A glutamate sits in a loop of the target, just beyond strands that carry isoleucine and leucine side chains, placing a negative charge beside a hydrophobic surface. The target is a DUF6088 family protein from Bacteroidales, and the binder is a nanobody of 113 residues. Nothing here is measured by experiment: all structures and binding effects are computed predictions.

Target sequence: MPSIEENILTAIKAKGRGSIFFPSDFTSYGEVKAIGKSLERLTAKGDIIRLARGIYLYPEIDTVLGLGILMPSGKATQL

Starting nanobody: QVQLQESGGGLVQAGGSLRLSCAASGNTVSRNLMGWYRQAPGKEREFVAAILRSGSTIYADSVKGRFTISRDNAKNTVYLQMNSLKPEDTAVYYCASIGDDYWGQGTQVTVSS

A model of the two together, with the target as the first chain:
């Protein structure tokens, strides 16, 4: 069964890159704490960017020749 | 490493306008998510505006319709045009390269009533 985090990410992807999200957009997905924790984990994994408290961005991919997501700091260990 | 330097702050009457500039080192502005934040005394730093690599723009509700973020990739500079200024816009304004957490030192904007 998909987790709250998986459901949130699916909804974010459906809106498309460049979209802004708020925790209140996901109140039907679970408890406030679970939503907040899901957004924290998605941010830590690099799926979304936190612009400020309570404001998130699904970022554009920096693709050069279709090679994928640009790694921060240049270190390849961000698994 | 990225260095960011804001300029263009000052004292302005309510209803007035200012344009802030953020000069960046390297080729940061064309490649990064750039934005403006502000912090009034005794308050948490708050988001103002951002410009994506695509050129798409994002604004906080409190400034939407009054502020415009833009960039000049050739000059590696980001701008914040602030119109219809209000006393509650008084703050130190910071330029940021969002995501890689580089910040300028800030420029003071004071809006008198």
């Amino acid at each position: 069964m998909p987790s709250i985090e998986e459901n949130i990410l699916t909804a974010i992807k459906a809106k498309g890159r460049g979209s802004i999200f708020f925790p209140s957009d996901f109140t039907s997905y679970g408890e406030v704490k679970a939503i907040g924790k899901s957004l924290e984990r998605l941010t830590a994994k690099g799926d979304i960017i936190r612009l400020a408290r309570g404001i998130y961005l699904y970022p554009e991919i920096d693709t050069v020749l279709g090679l994928g997501i640009l790694m921060p700091s240049g270190k390849a260990t961000q698994l | 490493q990225v260095q960011l330097q804001e300029s263009g702050g000052g004292l302005v009457q309510a209803g007035g306008s200012l344009r802030l500039s953020c000069a960046a080192s390297g080729n940061t502005v064309s490649r990064n998510l750039m934005g403006w934040y502000r912090q009034a005394p005794g308050k948490e730093r708050e988001f103002v505006a951002a410009i994506l690599r695509s050129g798409s723009t994002i604004y906080a509700d409190s400034v939407k319709g009054r502020f415009t973020i833009s960039r000049d990739n050739a000059k590696n500079t980001v701008y914040l045009q602030m119109n219809s200024l209000k006393p509650e816009d008084t703050a130190v304004y910071y330029c940021a390269s969002i995501g890689d957490d580089y910040w300028g030192q800030g420029t003071q904007v004071t809006v008198s009533s």

Residues are numbered sequentially along each chain, not by an antibody scheme. Mutations are always in the binder, whose variable loops are CDR1, CDR2 and CDR3. The starting design cannot be placed on the target with confidence.

Does L52N, in CDR2, make the starting nanobody a weaker binder? Yes, it is predicted to be weaker. A hydrophobic leucine becomes a small polar amide, but neither design has a reliable pose, so contacts cannot explain the difference. Leu52 stays.

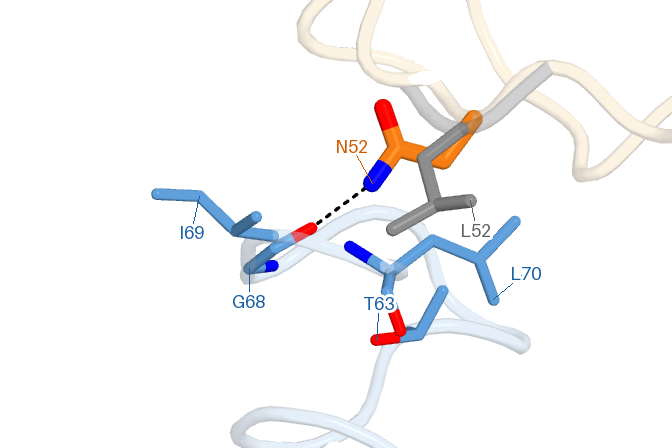
L52N near target Thr63, Ile69 and Leu70, with the old binder laid onto the new pose, the old side chain gray, the new one orange and target residues blue. Here and below, any dashes link polar atoms that lie close in one sampled model; the discussion ignores those that don't recur across predictions.

Does R53H, in CDR2, strengthen binding to the target? Yes, predicted binding is stronger. A defined pose emerges, in which His53 makes a backbone hydrogen bond to target Glu60 and rests against target Ile61. The compact ring may fit beside this loop more easily than a long, charged arginine. R53H is carried forward.

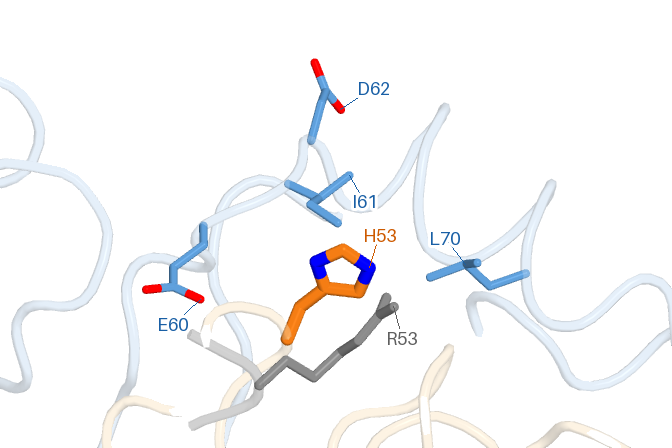
R53H beside target Glu60, Ile61 and Asp62.

Does N32F+L52W+G99R, one mutation in each CDR, compromise binding relative to the best design so far? Yes, the computed loss is large. Leu52 lies against target Glu60, whereas Asn32 and Gly99 have no lasting contact. With all three enlarged, the pose becomes uncertain. Crowding by tryptophan is plausible, but its effect is not isolated.

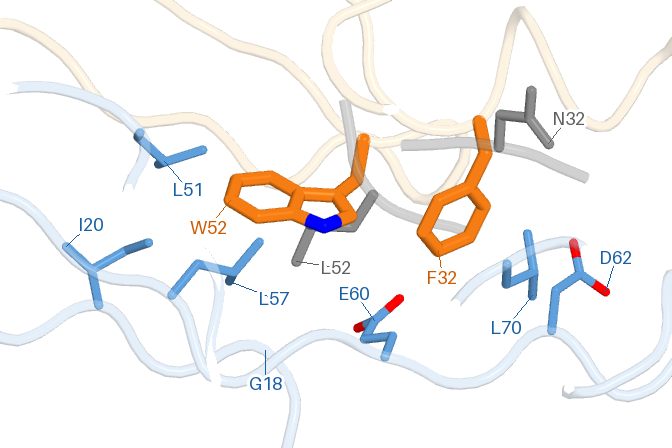
L52W and N32F, with target residues including Leu57, Glu60 and Leu70.

Does S56Y, in CDR2, make this nanobody a weaker binder? Yes, far weaker in the prediction. Ser56 only grazes target Glu60, yet with tyrosine there the binder has no dependable placement. So little contact is at stake that the likelier problem is finding room for a rigid aromatic ring.

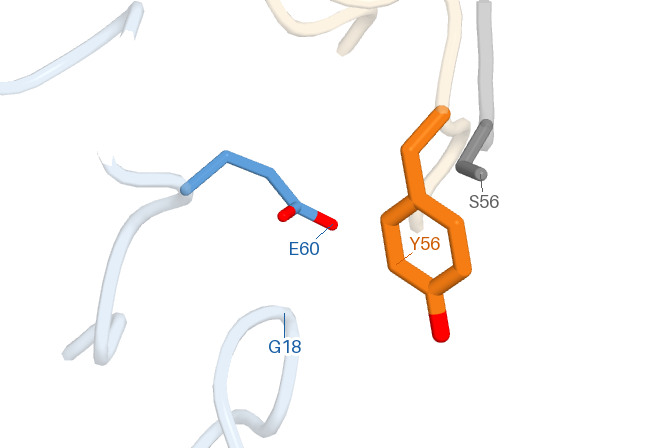
S56Y near target Gly18 and Glu60.

Does R31S+S54G+I58N, across CDR1 and CDR2, strengthen binding? No, modelled binding gets much weaker, and the pose is no longer trustworthy. Arg31 has no steady partner, but Ser54 hydrogen-bonds to target Glu60 through both backbone and side chain, and Ile58 covers target Ile20 and Leu57. Glycine removes the hydroxyl, while asparagine brings a polar group to a hydrophobic patch. Either could be costly.

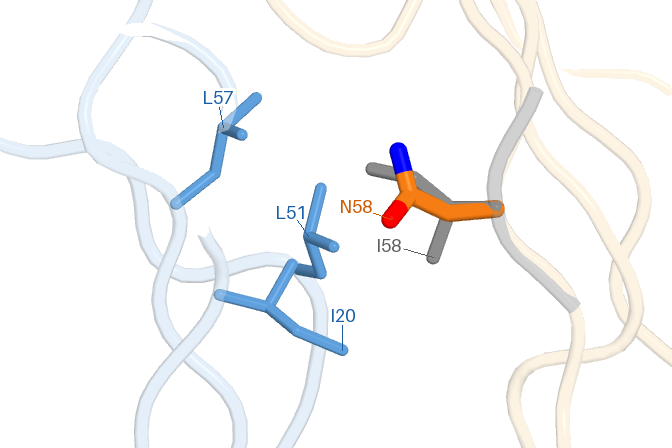
I58N near target Ile20, Leu51 and Leu57, with the variant laid onto the earlier design's pose.

Does S54P compromise binding? Yes, severely, according to the prediction. Proline has neither a hydroxyl nor a backbone NH, so it is ill equipped to reproduce the hydrogen bonds from Ser54 to target Glu60. It may also bend CDR2 unfavorably. No convincing pose remains.

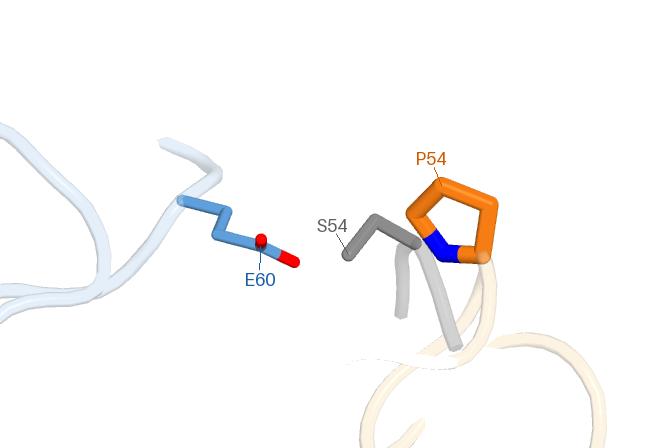
S54P beside target Glu60, with the variant laid onto the earlier design's pose.

Does L52V+S54K+S97R, across CDR2 and CDR3, make a weaker binder? Yes, it is expected to be far weaker, and its placement is unresolved. Lysine might seem a natural partner for target Glu60, but its charge lies much farther from the backbone than the Ser54 hydroxyl it replaces. Valine also shortens a side chain that touches that glutamate, while Ser97 has no stable contact to lose. Their effects cannot be separated.

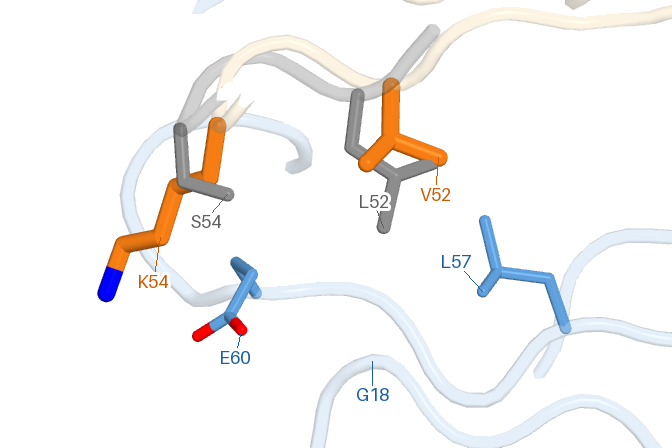
L52V and S54K near target Gly18, Leu57 and Glu60.

Does I58V, in CDR2, strengthen binding? No, predicted binding gets weaker. Ile58 lies against target Ile20 and Leu57, and removing just one carbon leaves the pose in doubt. Since valine is also hydrophobic, this suggests that reach matters on these strands.

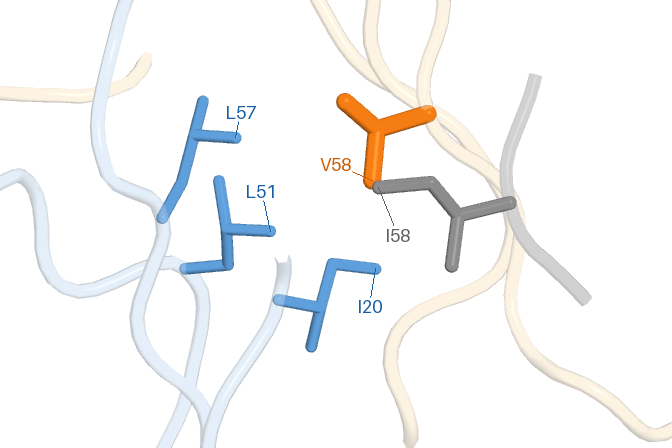
I58V near target Ile20, Leu51 and Leu57.

Does D100T, in CDR3, compromise binding? No, in the computation it roughly matches the best design so far. Asp100 brushes target Met71 and Lys75, and Thr100, in a shifted pose, holds no steady contact. Those glancing contacts apparently contribute little. The mutation is not kept.

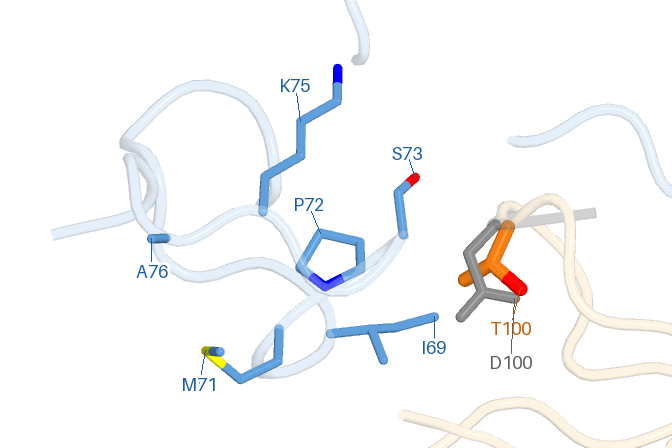
D100T with target residues including Met71, Pro72 and Lys75.

Does R31S+H53R+I58F make the nanobody a weaker binder? Yes, by a wide predicted margin. The variant replaces His53, which touches target Glu60 and Ile61, and Ile58, which touches target Ile20 and Leu57, and it cannot be placed reliably. Restoring the starting arginine at 53 undoes a computed gain and is the leading suspect, so little can be concluded about Ser31 or Phe58.

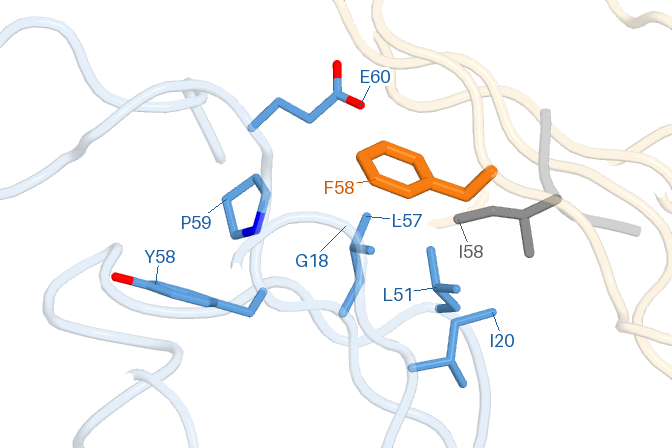
I58F with target residues including Ile20, Leu51 and Leu57.

Does L33Y+L52I+I58T strengthen binding? No, computed binding gets much weaker, with no clear pose. Each mutation alters a packing residue: Leu33 in CDR1 meets target Ile49 and Leu57, Leu52 meets target Glu60, and Ile58 meets target Ile20 and Leu57. Threonine is as short as the valine already tried and more polar, although the other mutations may share the blame.

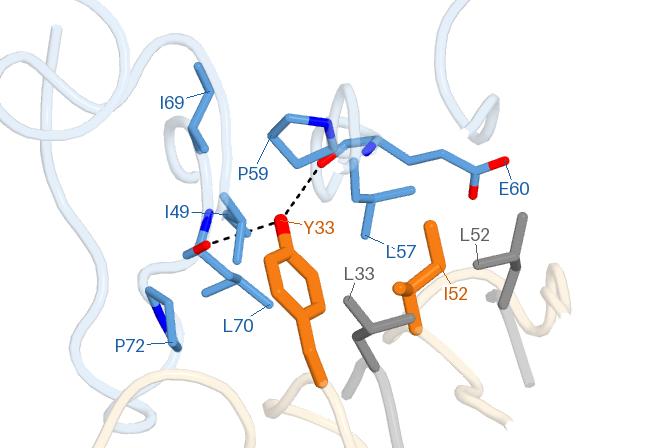
L33Y and L52I with target residues including Ile49, Leu57 and Glu60.

Does L52Q compromise binding? No, it is a predicted improvement. Leu52 simply leans on target Glu60. In a shifted pose, Gln52 keeps that contact, reaches target Leu57 and hydrogen-bonds to the backbone of target Gly18. Glutamine seems to combine enough length for packing with a useful polar tip. The shorter asparagine may lack that reach, though it was tried with Arg53 still present. The best design so far now carries L52Q+R53H.

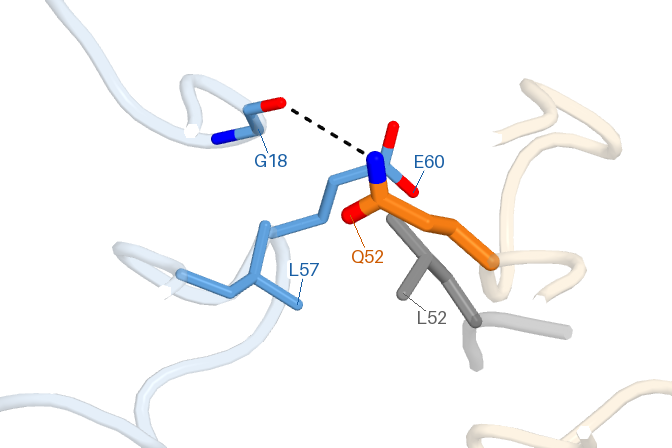
L52Q near target Gly18, Leu57 and Glu60.

Does S56R+I58F+G99E, across CDR2 and CDR3, make a weaker binder? No, a stronger one in the model. Where Ser56 skims target Glu60, Arg56 hydrogen-bonds to the backbone of target Gly18. Ile58, by now against target Ile20, Leu51 and Leu57, gives way to a ring that covers target Ile20, Phe22 and Ile55. Glu99 reaches target Ile49, where glycine has no steady contact.

The pose shifts too: binder Phe47 meets target Ala52, Gln52 settles against target Gly18, and binder Tyr37 loses its packing against target Leu51. An aromatic ring plausibly suits the hydrophobic strands, and flexible arginine may fit where tyrosine does not, but the credit belongs to the set. All three mutations are kept.

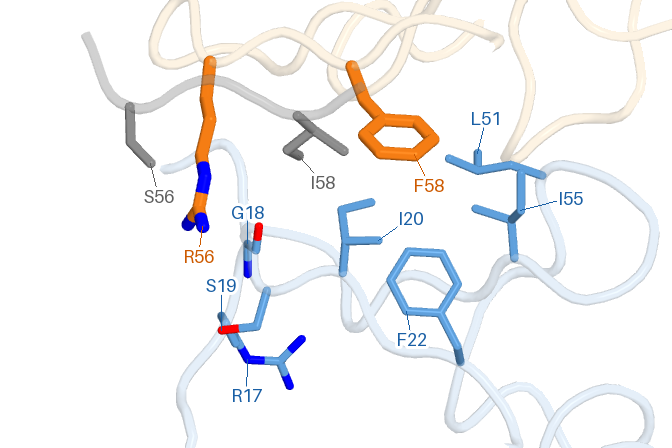
I58F and S56R with target residues including Gly18, Ile20, Phe22 and Ile55.

Does T28D+V29Y+F58W, across CDR1 and CDR2, strengthen binding? No, binding is predicted to weaken. Trp58 keeps target Ile20, but trades target Phe22 and Ile55 for Leu57 and Gly18, hydrogen-bonding to the glycine's backbone. As the pose moves, Gln52 leaves target Gly18 and bonds to the backbone of target Glu60, and Phe47 loses target Ala52.

Elsewhere, the previously unengaged CDR1 positions find partners: Tyr29 meets target Met71, and Asn32 meets target Leu65, which Asp28 grazes. Tyr37 also regains target Leu51. These additions apparently fail to repay the rearrangement, and the variant is dropped.

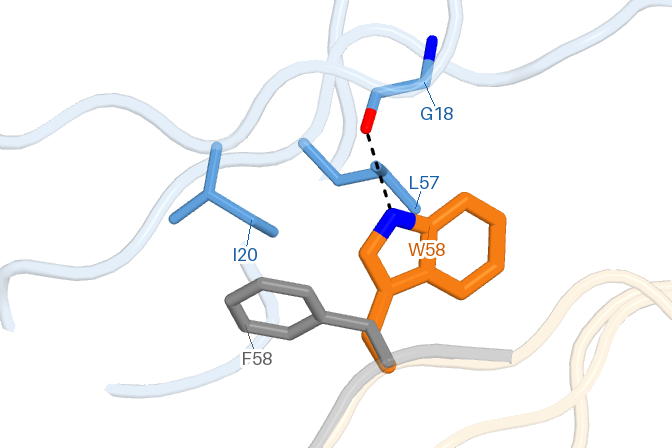
F58W near target Gly18, Ile20 and Leu57, with the old binder laid onto the new pose.

Does A50I+F58Q+E99D, across CDR2 and CDR3, compromise binding? Yes, modelled binding suffers. Ile50 presses against target Leu51 and Leu57, where alanine hardly reaches the former. However, Gln58 gives up target Phe22 and Ile55, despite keeping Ile20 and bonding to the Gly18 backbone, and the shorter Asp99 only brushes target Ile49. In the altered pose, Tyr37 meets target Leu51 and Phe47 moves from target Ala52 to Ile55. Lost aromatic packing may outweigh the gains, and the mutations are discarded.

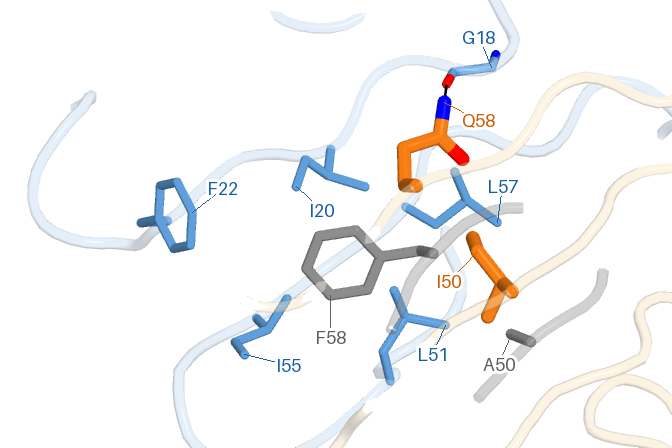
F58Q and A50I with target residues including Ile20, Phe22, Leu51 and Leu57.

Does N27L+V29L+H53I, across CDR1 and CDR2, make a weaker binder? No, it is predicted to be stronger. At this stage His53 offers only its backbone hydrogen bond to target Glu60. With a shift in pose, Ile53 keeps that bond and adds hydrophobic contact with target Ile61. Positions 27 and 29 have no steady contact before or after, so Ile53 is the most visible explanation, though indirect effects from CDR1 remain possible. All three are carried forward.

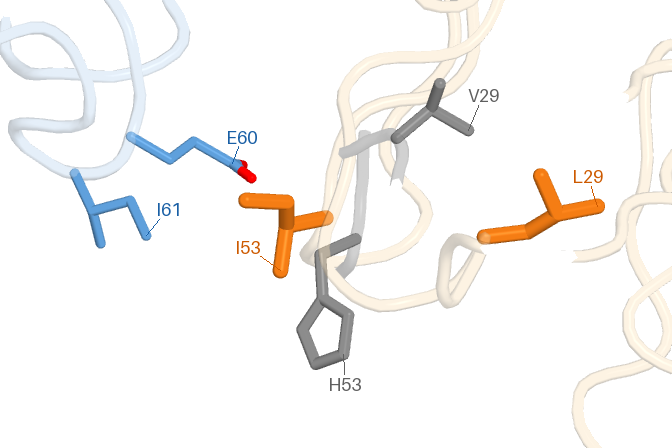
H53I and V29L with target Glu60 and Ile61, the old binder laid onto the new pose.

Does Q52Y+R56H+E99Y strengthen binding? No, expected binding falls sharply, and no credible pose survives. Gln52 and Arg56 both hydrogen-bond to the backbone of target Gly18, while Glu99 rests on target Ile49 and by now bonds to target Thr63. Rigid rings probably cannot position their polar groups as these flexible side chains do, although no single mutation can be blamed.

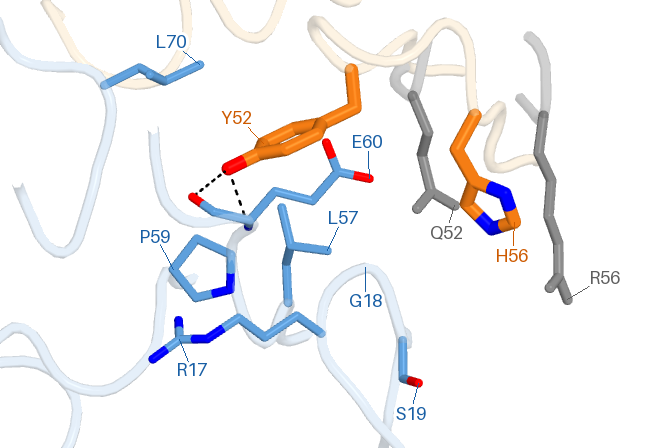
Q52Y and R56H with target residues including Gly18, Leu57 and Glu60.

The best design overall carries N27L+V29L+L52Q+R53I+S56R+I58F+G99E. It is predicted to bind far better than the start, with moderate confidence in its modelled interface.

Final nanobody: QVQLQESGGGLVQAGGSLRLSCAASGLTLSRNLMGWYRQAPGKEREFVAAIQISGRTFYADSVKGRFTISRDNAKNTVYLQMNSLKPEDTAVYYCASIEDDYWGQGTQVTVSS

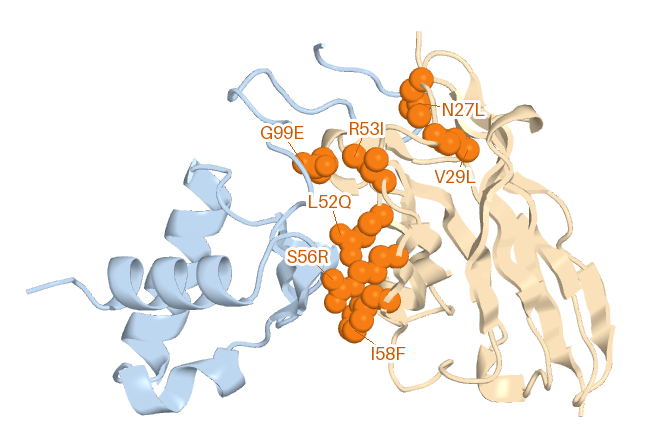
The whole final complex, with the target pale blue, the binder pale orange and side chains that differ from the start as orange spheres.

The predictions favor a binder whose CDR2 spans the target's Glu60 loop and the neighboring strands. At the loop, they favor Ser54, which bonds to target Glu60 through its backbone and hydroxyl, and a residue such as isoleucine at 53 that keeps a backbone bond while touching target Ile61. At target Gly18, they favor long, flexible hydrogen-bond donors, Gln52 and Arg56. Over target Ile20, Phe22 and Ile55, they favor a substantial hydrophobic side chain, Phe58. Of the final mutations, only L52Q is supported by a variant of its own.

Around this core, binder Leu33 covers target Ile49 and Leu57, Ile98 meets target Leu51, and Glu99 reaches target Ile49 and Thr63. The framework contributes as well: Phe47 lies on target Leu51 and Ala52, Tyr37 bonds to the backbone of target Leu51, and Glu44 forms a salt bridge with target Arg53.

Single mutations argue against asparagine at binder position 52, arginine at 53, proline at 54, tyrosine at 56 and valine at 58. Combined mutations warn, less directly, against aromatic rings at 52, glycine or lysine at 54, and polar residues or tryptophan at 58. The predictions also disfavor adding peripheral contacts at the expense of those that CDR2 already makes.